Editing a minibinder against a Streptomyces immunity protein

The target is an Immunity protein 63 domain-containing protein from Streptomyces.

Target sequence: MTDRPKRAMTMREIREGLGHTVPADGIPEPTVQPTGYVVSCLPEGHDDRWTFTIQVKYAGDGLFAVRHGIRDYGTDGTWDYEPSWPEHGIDESVEWLNAHRFDHDTALRLAKQLAPTLTYRGRSVADVLAEETTRG

Starting binder sequence, the first reference: KIRVYLIDKDGNEIEVEDDDIEVEDGDRVRVDPENPDTGNPIEVLIEKKDDRARVRVANQNPEPVKVKIDLEINGEPLELEVEVEDHFLDIIV

Here is the predicted structure of the unmutated complex.
């Protein structure tokens, strides 16, 4: 078995490439777990691309974080840091995680909505895409 | 007290702040240096509590970045040098 791509292949695409796999002896079909996506409005190789990227990261239990830098996006529409120490309260940590984790399709949808809204040092994604440098 | 350095492609240590960074127990300190080789952002978040520290680094570059962190835990100096190969590093020491 060769290494799988990190993400982006559907199960249908995998099956077409490998032929149909039937678990004859009670061995289930393999599953595919995407682990991360890099979401940006800037093309690969663009000098500023790294600054304007949303990451979607698998966070366990079928859920994903929507991340920019060190901050996670929340269901309340704000960005926050993951709590450092679970001893602040197990229930509090669970509540925080529940508010900052999304299923796969939702996380991707949010990342696509958020990526065009990013700014850095007063420059928006639109400013960068306009092909003009800031005025001197 | 904490000192954070970036290590450039030539091996030079570049101190992120001019002075030691003060962090109180249970509080967070964030520094947002630029990668010395590319100028793109690197975010470093450090939180110290009791006898532990948590260090998170977000590297918004495709290439790895090396970070050196000098800190003090329970009065004892600790030096960490890590390479952030993926976008994100999160460690507890």
């Amino acid at each position: 078995m060769t290494d799988r791509p990190k993400r982006a292949m559907t199960m249908r695409e995998i099956r077409e490439g490998l032929g149909h796999t039937v678990p004859a002896d009670g061995i289930p079909e393999p599953t595919v777990q995407p682990t991360g996506y890099v979401v940006s409005c800037l093309p690969e190789g663009h000098d500023d691309r790294w600054t304007f990227t949303i990451q979607v990261k698998y966070a366990g239990d079928g859920l994903f974080a929507v991340r920019h830098g060190i901050r996670d996006y929340g269901t309340d529409g704000t960005w926050d840091y993951e709590p450092s120490w679970p001893e602040h309260g197990i229930d509090e940590s669970v509540e925080w995680l529940n508010a900052h984790r999304f299923d796969h399709d939702t996380a991707l949808r949010l990342a696509k909505q958020l990526a065009p809204t990013l700014t850095y040092r007063g420059r928006s994604v639109a400013d960068v895409l306009a092909e003009e440098t800031t005025r001197g | 007290k904490i000192r954070v350095y970036l290590i450039d492609k030539d091996g030079n240590e570049i101190e992120v702040e001019d002075d030691d960074i003060e962090v109180e127990d249970g509080d967070r300190v964030r520094v947002d240096p630029e990668n010395p080789d590319t100028g793109n952002p690197i975010e470093v978040l450090i939180e110290k509590k009791d006898d532990r520290a948590r260090v998170r680094v977000a590297n918004q570059n495709p290439e790895p970045v090396k970070v050196k962190i000098d800190l003090e835990i329970n009065g004892e100096p600790l030096e960490l040098e890590v390479e952030v190969e993926d976008h994100f590093l999160d460690i507890i020491v």

All structures and binding outcomes here are computed predictions, and none has been measured.

1. The edit p.Asn61Leu replaces a binder loop residue that only grazes target Trp50. Should it go into an affinity-maturation round? No; it is predicted to undermine binding, so the reference stays. The variant cannot be placed reliably on the target, which leaves no new contacts to explain the result. Asparagine may help shape the loop in a way leucine cannot.

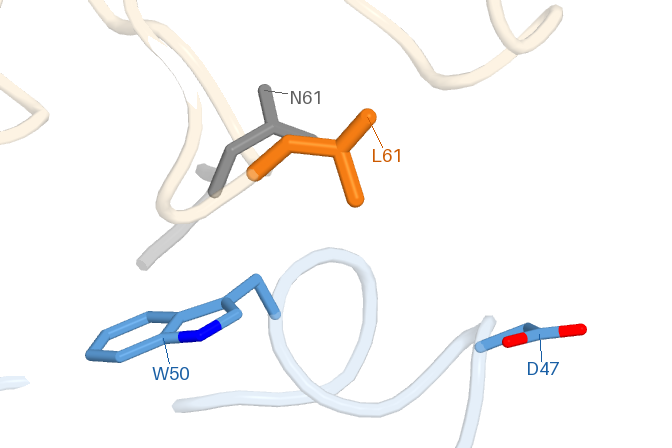
Close-up of p.Asn61Leu, with the old side chain in gray, the new one in orange, and target Asp47 and Trp50 in blue. The close-ups each come from a single predicted structure, whose polar contacts are dashed; the description keeps to bonds found in a majority of the models.

2. In strand 4 of the binder, p.Leu45Tyr changes a leucine that rests against target Ile70 and Tyr81. What verdict describes the predicted effect on binding? Decline. The drop is large, and leucine is kept. No dependable bound arrangement emerges, possibly because the longer, rigid aromatic side chain does not fit the space leucine fills.

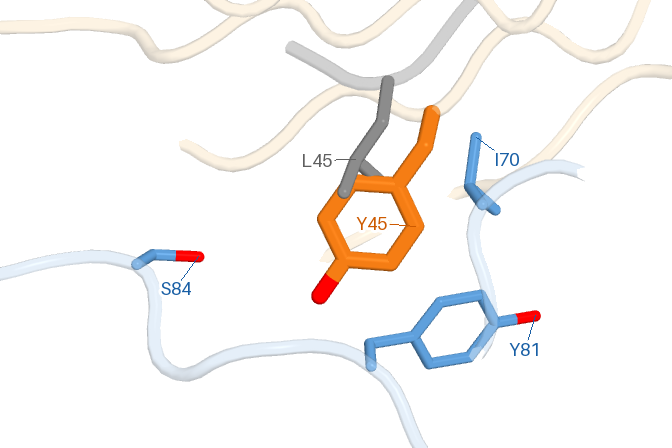
The edit p.Leu45Tyr beside target Ile70, Tyr81 and Ser84.

3. The edit p.Arg30Glu reverses a charge in binder strand 3, where arginine hydrogen-bonds to target Tyr81 and lies near target Arg71. Is this variant predicted to enhance binding? Yes, and it becomes the reference. Binder Glu30 forms a salt bridge with Arg71 and both hydrogen-bonds to and leans on Tyr81. Binder Glu34 also settles against target Arg121. The gain probably comes from turning repulsion between like charges into attraction.

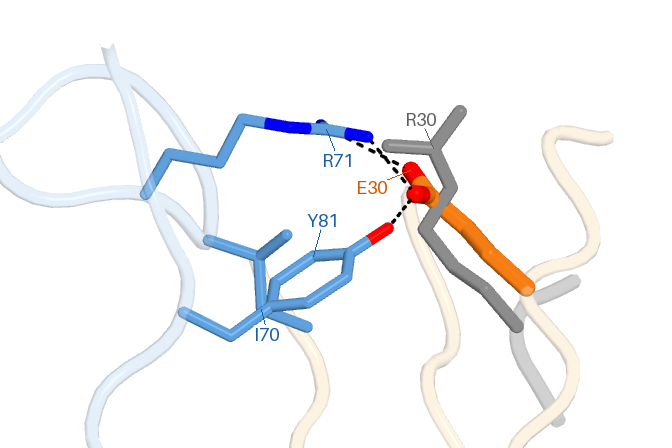
The edit p.Arg30Glu with target Ile70, Arg71 and Tyr81.

4. In binder strand 4, p.Lys49Asp replaces a lysine lying against target Trp85 and Glu87. Should this edit go into affinity maturation? It is optional; predicted binding is about the same, and the reference keeps lysine. The aspartate still touches Trp85, and it contacts and hydrogen-bonds to target His88. One set of contacts seems to make up for the other.

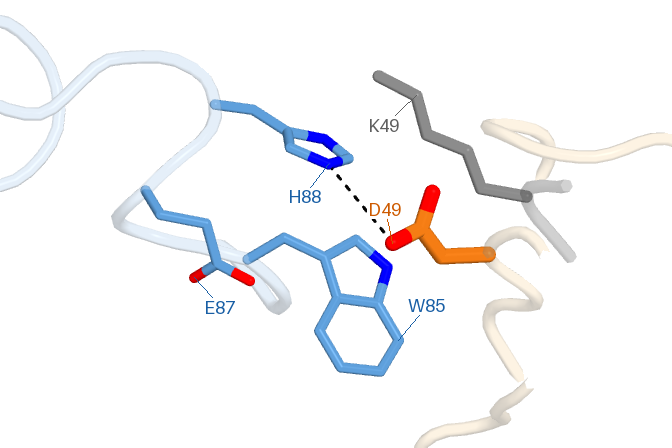
The edit p.Lys49Asp near target Trp85, Glu87 and His88.

5. The edit p.Leu45Glu puts an acid in place of the strand 4 leucine that meets target Ile70 and Tyr81. What is the expected consequence for binding? Decline. The loss is large, and the reference stands. Glutamate reaches the same two residues. Elsewhere, binder Glu47 gains a hydrogen bond to target Trp85, and binder His87 meets target Val38 and Gln55. The cost of partly burying a charge against hydrophobic side chains likely outweighs these additions.

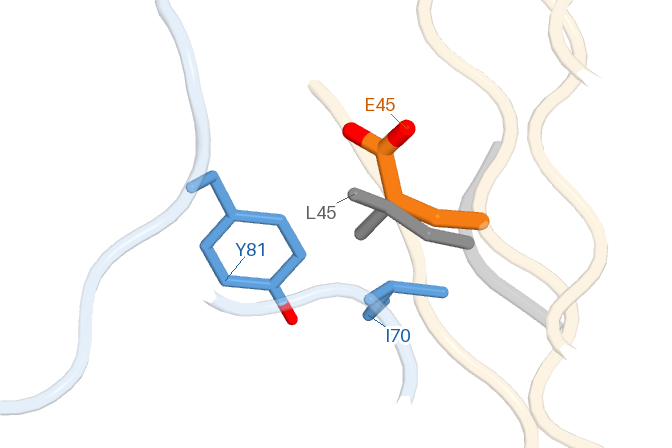
The edit p.Leu45Glu beside target Ile70 and Tyr81.

6. In binder strand 5, p.Ala53Leu enlarges a residue that just brushes target Trp85. Does this variant enhance modelled binding? No, it reduces it, and alanine stays. Leucine makes no more than the same glancing contact, while binder Glu43 gains a salt bridge with target Arg71. These contacts do not explain the loss.

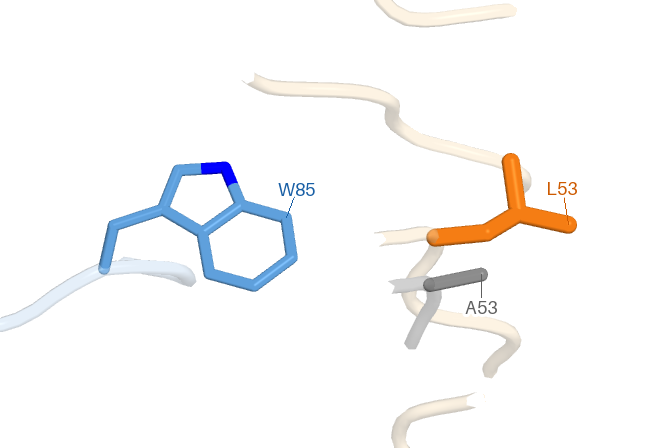
The edit p.Ala53Leu with target Trp85.

7. The edit p.Ala58Arg, also in strand 5, replaces an alanine that sits against target Gly69 and Ile70. Does it belong in an affinity-maturation round? No; it is predicted to undermine binding severely and is left out. The variant finds no convincing position on the target. Glycine allows a close approach to the target's backbone, so there is probably room for a methyl group but not for a long, charged side chain.

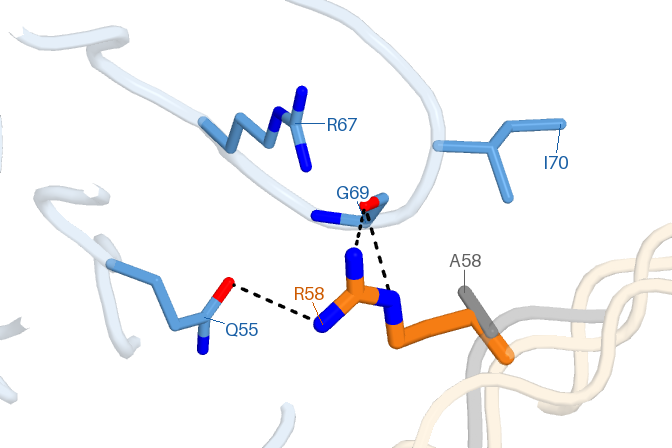
The edit p.Ala58Arg among target Gln55, Arg67, Gly69 and Ile70.

8. The variant p.Glu30Gln + p.Asn40His + p.Pro41Lys + p.Arg52Asn changes several parts of the binder. Its Glu30 pairs with target Arg71 and hydrogen-bonds to target Tyr81. In a binder loop, Asn40 hydrogen-bonds to the backbone of target Asp47, and Pro41 rests on target Thr51 and Tyr120. Binder Arg52, in strand 5, touches target Trp85 and forms a salt bridge with target Glu87. Which word sums up the predicted change in binding? Decline. It is steep, and none of the edits is kept. The complex is too uncertain to read contacts from. Removing the charges behind both salt bridges may contribute, but no single edit can be blamed.

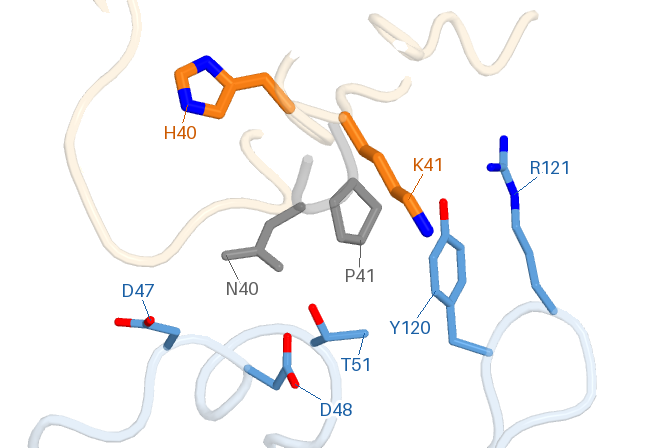
The edits p.Pro41Lys + p.Asn40His, with the variant laid onto the reference's pose, near target Asp47, Asp48, Thr51, Tyr120 and Arg121.

9. The variant p.Glu30Ser + p.Glu43His + p.Arg56Asn + p.Phe88Met also alters the binder's partner for target Arg71 and Tyr81. Binder Glu43 (strand 4), Arg56 (strand 5) and Phe88 (strand 8) all touch target Ile70. Glu43 hydrogen-bonds to its backbone, Arg56 hydrogen-bonds to target Ser84 and the backbone of target Glu82, and Phe88 meets target Arg67. Is binding expected to improve? No, it is predicted to fall sharply, and the reference is unchanged. No trustworthy bound structure results. Changing so many neighbors of Ile70 may dismantle that patch, though the individual effects cannot be separated.

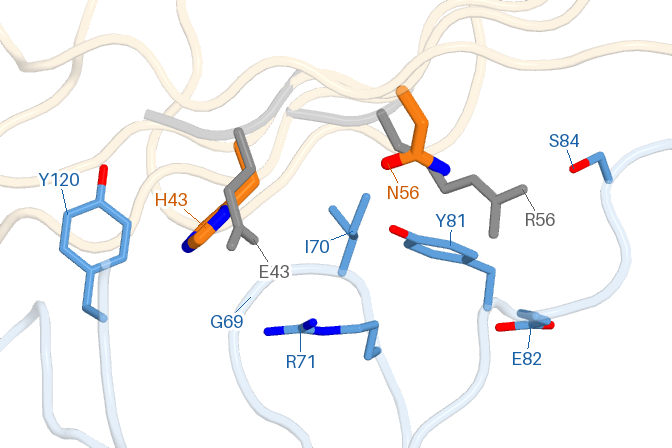
The edits p.Glu43His + p.Arg56Asn with target Gly69, Ile70, Arg71, Tyr81, Glu82, Ser84 and Tyr120.

10. The edit p.Pro41Phe replaces the binder loop proline that lies on target Thr51 and Tyr120. Should it be taken into affinity maturation? No; computed binding is far weaker, so proline stays. Phenylalanine keeps Tyr120 but trades Thr51 for target Arg121. Binder Glu34 loses its packing and salt bridge with Arg121, and binder Arg52 loses its salt bridge with target Glu87. The ring may crowd Glu34 away, and the loop may also miss proline's stiffness.

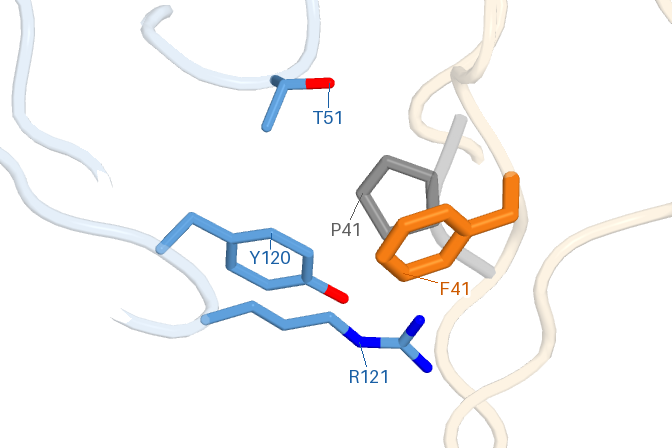
The edit p.Pro41Phe beside target Thr51, Tyr120 and Arg121.

11. In another binder loop, p.Pro62Gln replaces a proline in faint contact with target Asp47 and Trp50. What verdict describes the predicted binding consequence? Improvement. This variant becomes the reference, with Glu30 carried along. Glutamine itself only skims target Gly45, His46 and Trp50, but new hydrogen bonds link binder Asn40 to target Asp48 and binder His87 to target Trp50. The benefit may be indirect, with a freer loop letting nearby residues settle.

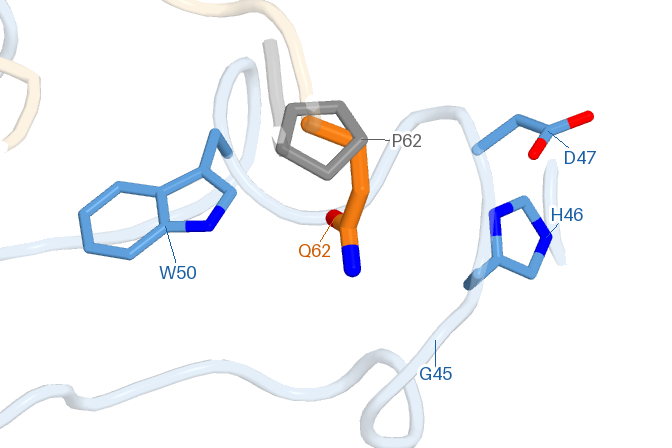
The edit p.Pro62Gln near target Gly45, His46, Asp47 and Trp50.

12. The edit p.Phe88Tyr adds a hydroxyl to the strand 8 ring that lies against target Arg67 and Ile70. Does the variant enhance predicted binding? No, it is essentially unaltered, and the reference keeps phenylalanine. Tyrosine touches the same residues, which suggests that the ring does the work and the hydroxyl is simply tolerated.

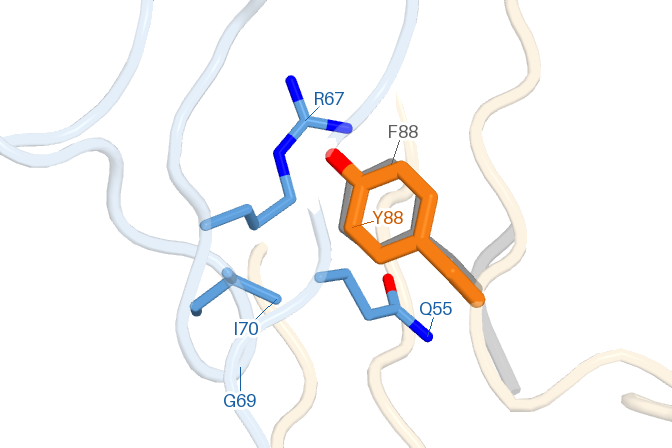
The edit p.Phe88Tyr with target Gln55, Arg67, Gly69 and Ile70.

13. The variant p.Glu30Asp + p.Pro41Val + p.Glu47Asp + p.Lys49Tyr changes the binder's partner for target Arg71 and Tyr81, along with the proline on target Tyr120. In strand 4, binder Glu47 and Lys49 both touch target Trp85, and Glu47 hydrogen-bonds to target Ser84. Should this set enter affinity maturation? No; it is expected to weaken binding greatly and is dropped. Its placement on the target is unresolved. The shorter acids may fall short of their partners, but the other edits could matter as much.

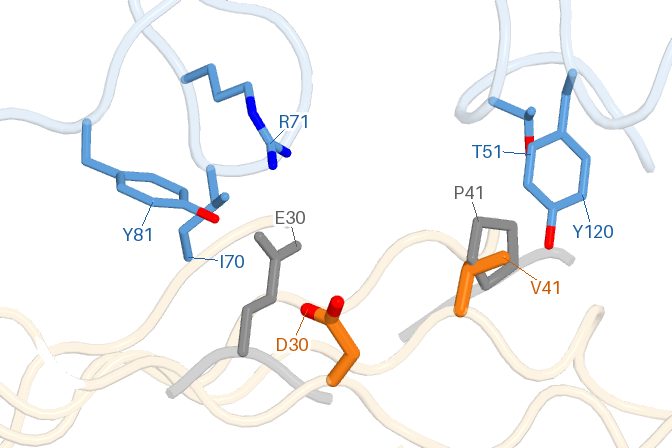
The edits p.Glu30Asp + p.Pro41Val, with the variant laid onto the reference's pose, near target Thr51, Ile70, Arg71, Tyr81 and Tyr120.

14. In binder strand 6, p.Asp70Glu lengthens an acid that has no lasting contact with the target. What happens to modelled binding? Decline. The reference keeps aspartate. Glutamate makes no consistent contact either. Binder His87 loses its hydrogen bond to target Trp50 and meets target Val38, while binder Gln62 settles on Trp50 and hydrogen-bonds to its backbone. These mixed shifts offer no clear explanation.

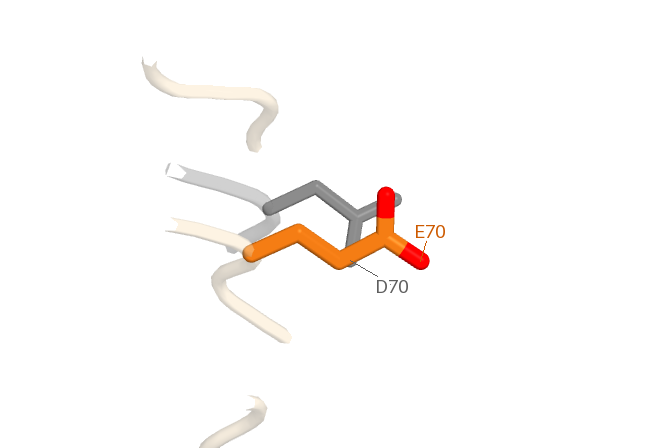
The edit p.Asp70Glu, with no target residue close enough to draw.

15. The variant p.Pro41Met + p.His87Tyr + p.Phe88Asp + p.Ile92Tyr alters the proline on target Tyr120 and the binder loop histidine that touches and hydrogen-bonds to target Trp50. In strand 8, binder Phe88 lies on target Arg67 and Ile70, and binder Ile92 scarcely reaches target Trp85. Is this variant predicted to bind more strongly? No, much more weakly, and the reference holds. No reliable complex is obtained. Losing the proline or placing a charge beside Ile70 could be responsible, but this variant isolates neither.

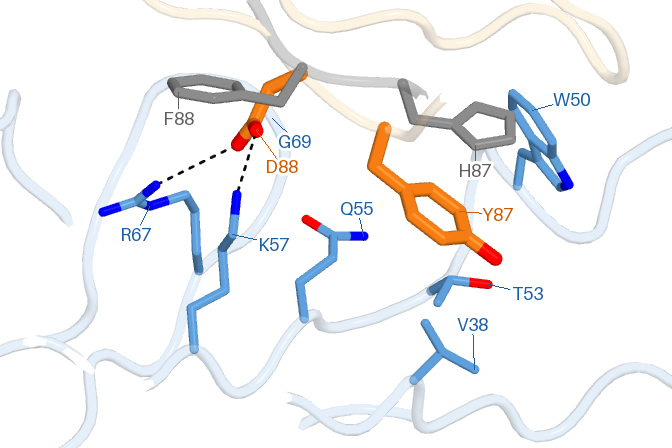
The edits p.His87Tyr + p.Phe88Asp among target Val38, Trp50, Thr53, Gln55, Lys57, Arg67 and Gly69.

16. The edit p.Glu34Leu replaces a binder loop acid that hydrogen-bonds to target Tyr120 and lies against target Arg121 in a salt bridge. Should it go into an affinity-maturation round? It is optional; binding seems unaffected in the prediction, and the reference retains glutamate. Leucine rests on Tyr120, while binder Phe88 loses contact with target Arg67. Hydrophobic packing may offset the lost polar bonds, or those bonds may contribute little.

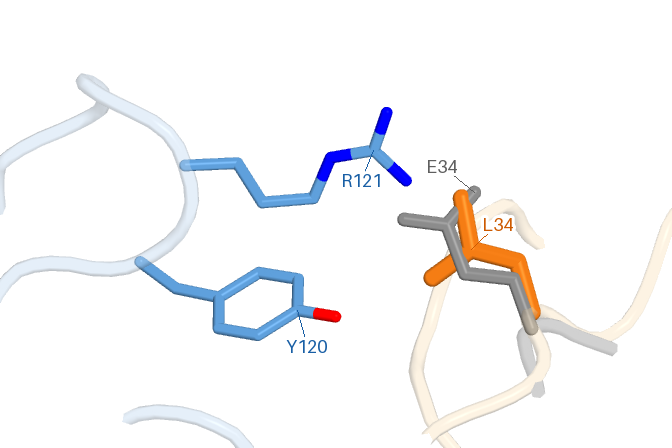
The edit p.Glu34Leu beside target Tyr120 and Arg121.

17. On its own, p.Glu30Gln neutralizes the strand 3 acid that pairs with target Arg71 and both touches and hydrogen-bonds to target Tyr81. Which word fits the predicted effect on binding? Decline. Glutamate stays in the reference. Glutamine hydrogen-bonds to both partners and touches target Ile70, but cannot form the salt bridge. Since the side chains are nearly the same size, the negative charge is probably what matters.

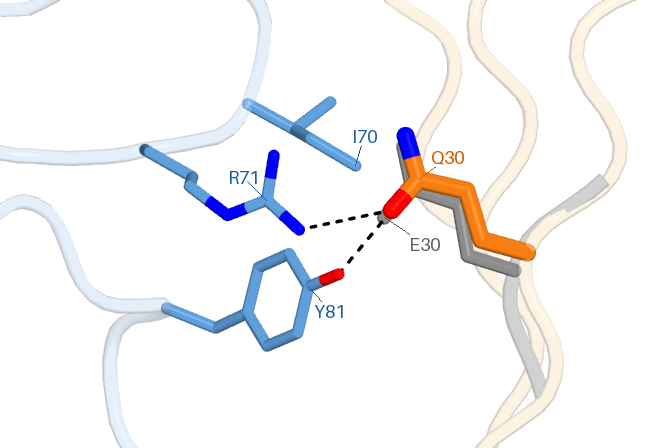
The edit p.Glu30Gln with target Ile70, Arg71 and Tyr81.

18. The variant p.Asn35Ser + p.Asn40Lys + p.Gln60Phe + p.Phe88Tyr changes three binder loop residues and the ring on target Arg67 and Ile70. Binder Asn35 has no persistent target contact, binder Asn40 hydrogen-bonds to target Asp48, Thr51 and the Asp47 backbone, and binder Gln60 touches target Trp50 and Thr51, with a backbone hydrogen bond to the latter. Does this variant enhance predicted binding? Yes, and it becomes the reference. Binder Lys40 touches Asp47 and forms a salt bridge with Asp48, while Phe60 nestles among target Trp50, Thr51, His68, Gly69 and Tyr120. Binder Ser35 still has no regular partner, and Tyr88 keeps the old ring's contacts. New hydrogen bonds join the binder's Asp32 backbone, Glu43 and Arg54 to target Arg121, Tyr120 and Ser84, respectively. Binder Glu34, Arg52 and Ala58 lose their respective links to target Tyr120, Glu87 and Ile70. Since p.Phe88Tyr alone is neutral, the new charge pair and aromatic packing are plausible causes, but neither is tested separately.

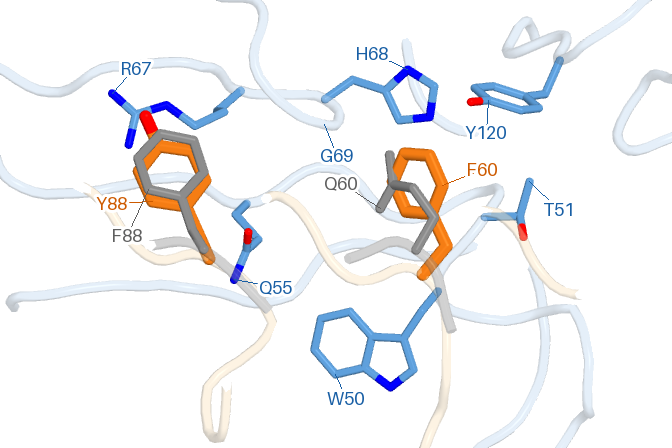
The edits p.Gln60Phe + p.Phe88Tyr among target Trp50, Thr51, Gln55, Arg67, His68, Gly69 and Tyr120.

The best design overall carries p.Arg30Glu + p.Asn35Ser + p.Asn40Lys + p.Gln60Phe + p.Pro62Gln + p.Phe88Tyr. It is predicted to bind far better than the start, and its interface is modelled with confidence.

Final binder sequence: KIRVYLIDKDGNEIEVEDDDIEVEDGDRVEVDPESPDTGKPIEVLIEKKDDRARVRVANFNQEPVKVKIDLEINGEPLELEVEVEDHYLDIIV

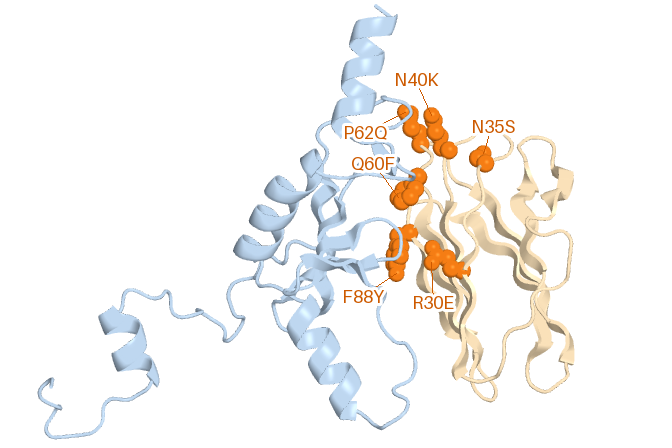
The whole final complex, with the target in pale blue, the binder in pale orange, and side chains that differ from the start as orange spheres.

The predictions favor a binder whose strands fit closely over target Gly69, Ile70, Arg71 and Tyr81. On the binder, that means a medium-sized hydrophobic leucine at 45, a small alanine at 58, phenylalanine or tyrosine at 88, and a negative glutamate at 30, which joins Glu43 in pairing with target Arg71. Binder Glu47, Arg54 and Arg56 supply polar contacts to the target loop from Glu82 to Trp85, though none is tested alone.

In the binder's loops, the predictions favor proline at 41, against target Tyr120, and glutamine over proline at 62. A positive lysine at 40, facing target Asp48, and an aromatic phenylalanine at 60, beside target Trp50 and Tyr120, are supported only as part of a combined change. Binder positions 34 and 49 each tolerate a very different side chain.

The predictions argue against tyrosine or an acid at binder position 45, a long charged residue at 58, a bulky ring at 41, and giving up the negative charge at 30. They also favor leaving binder Ala53, Asn61 and Asp70 as they are, even though these make little or no contact with the target.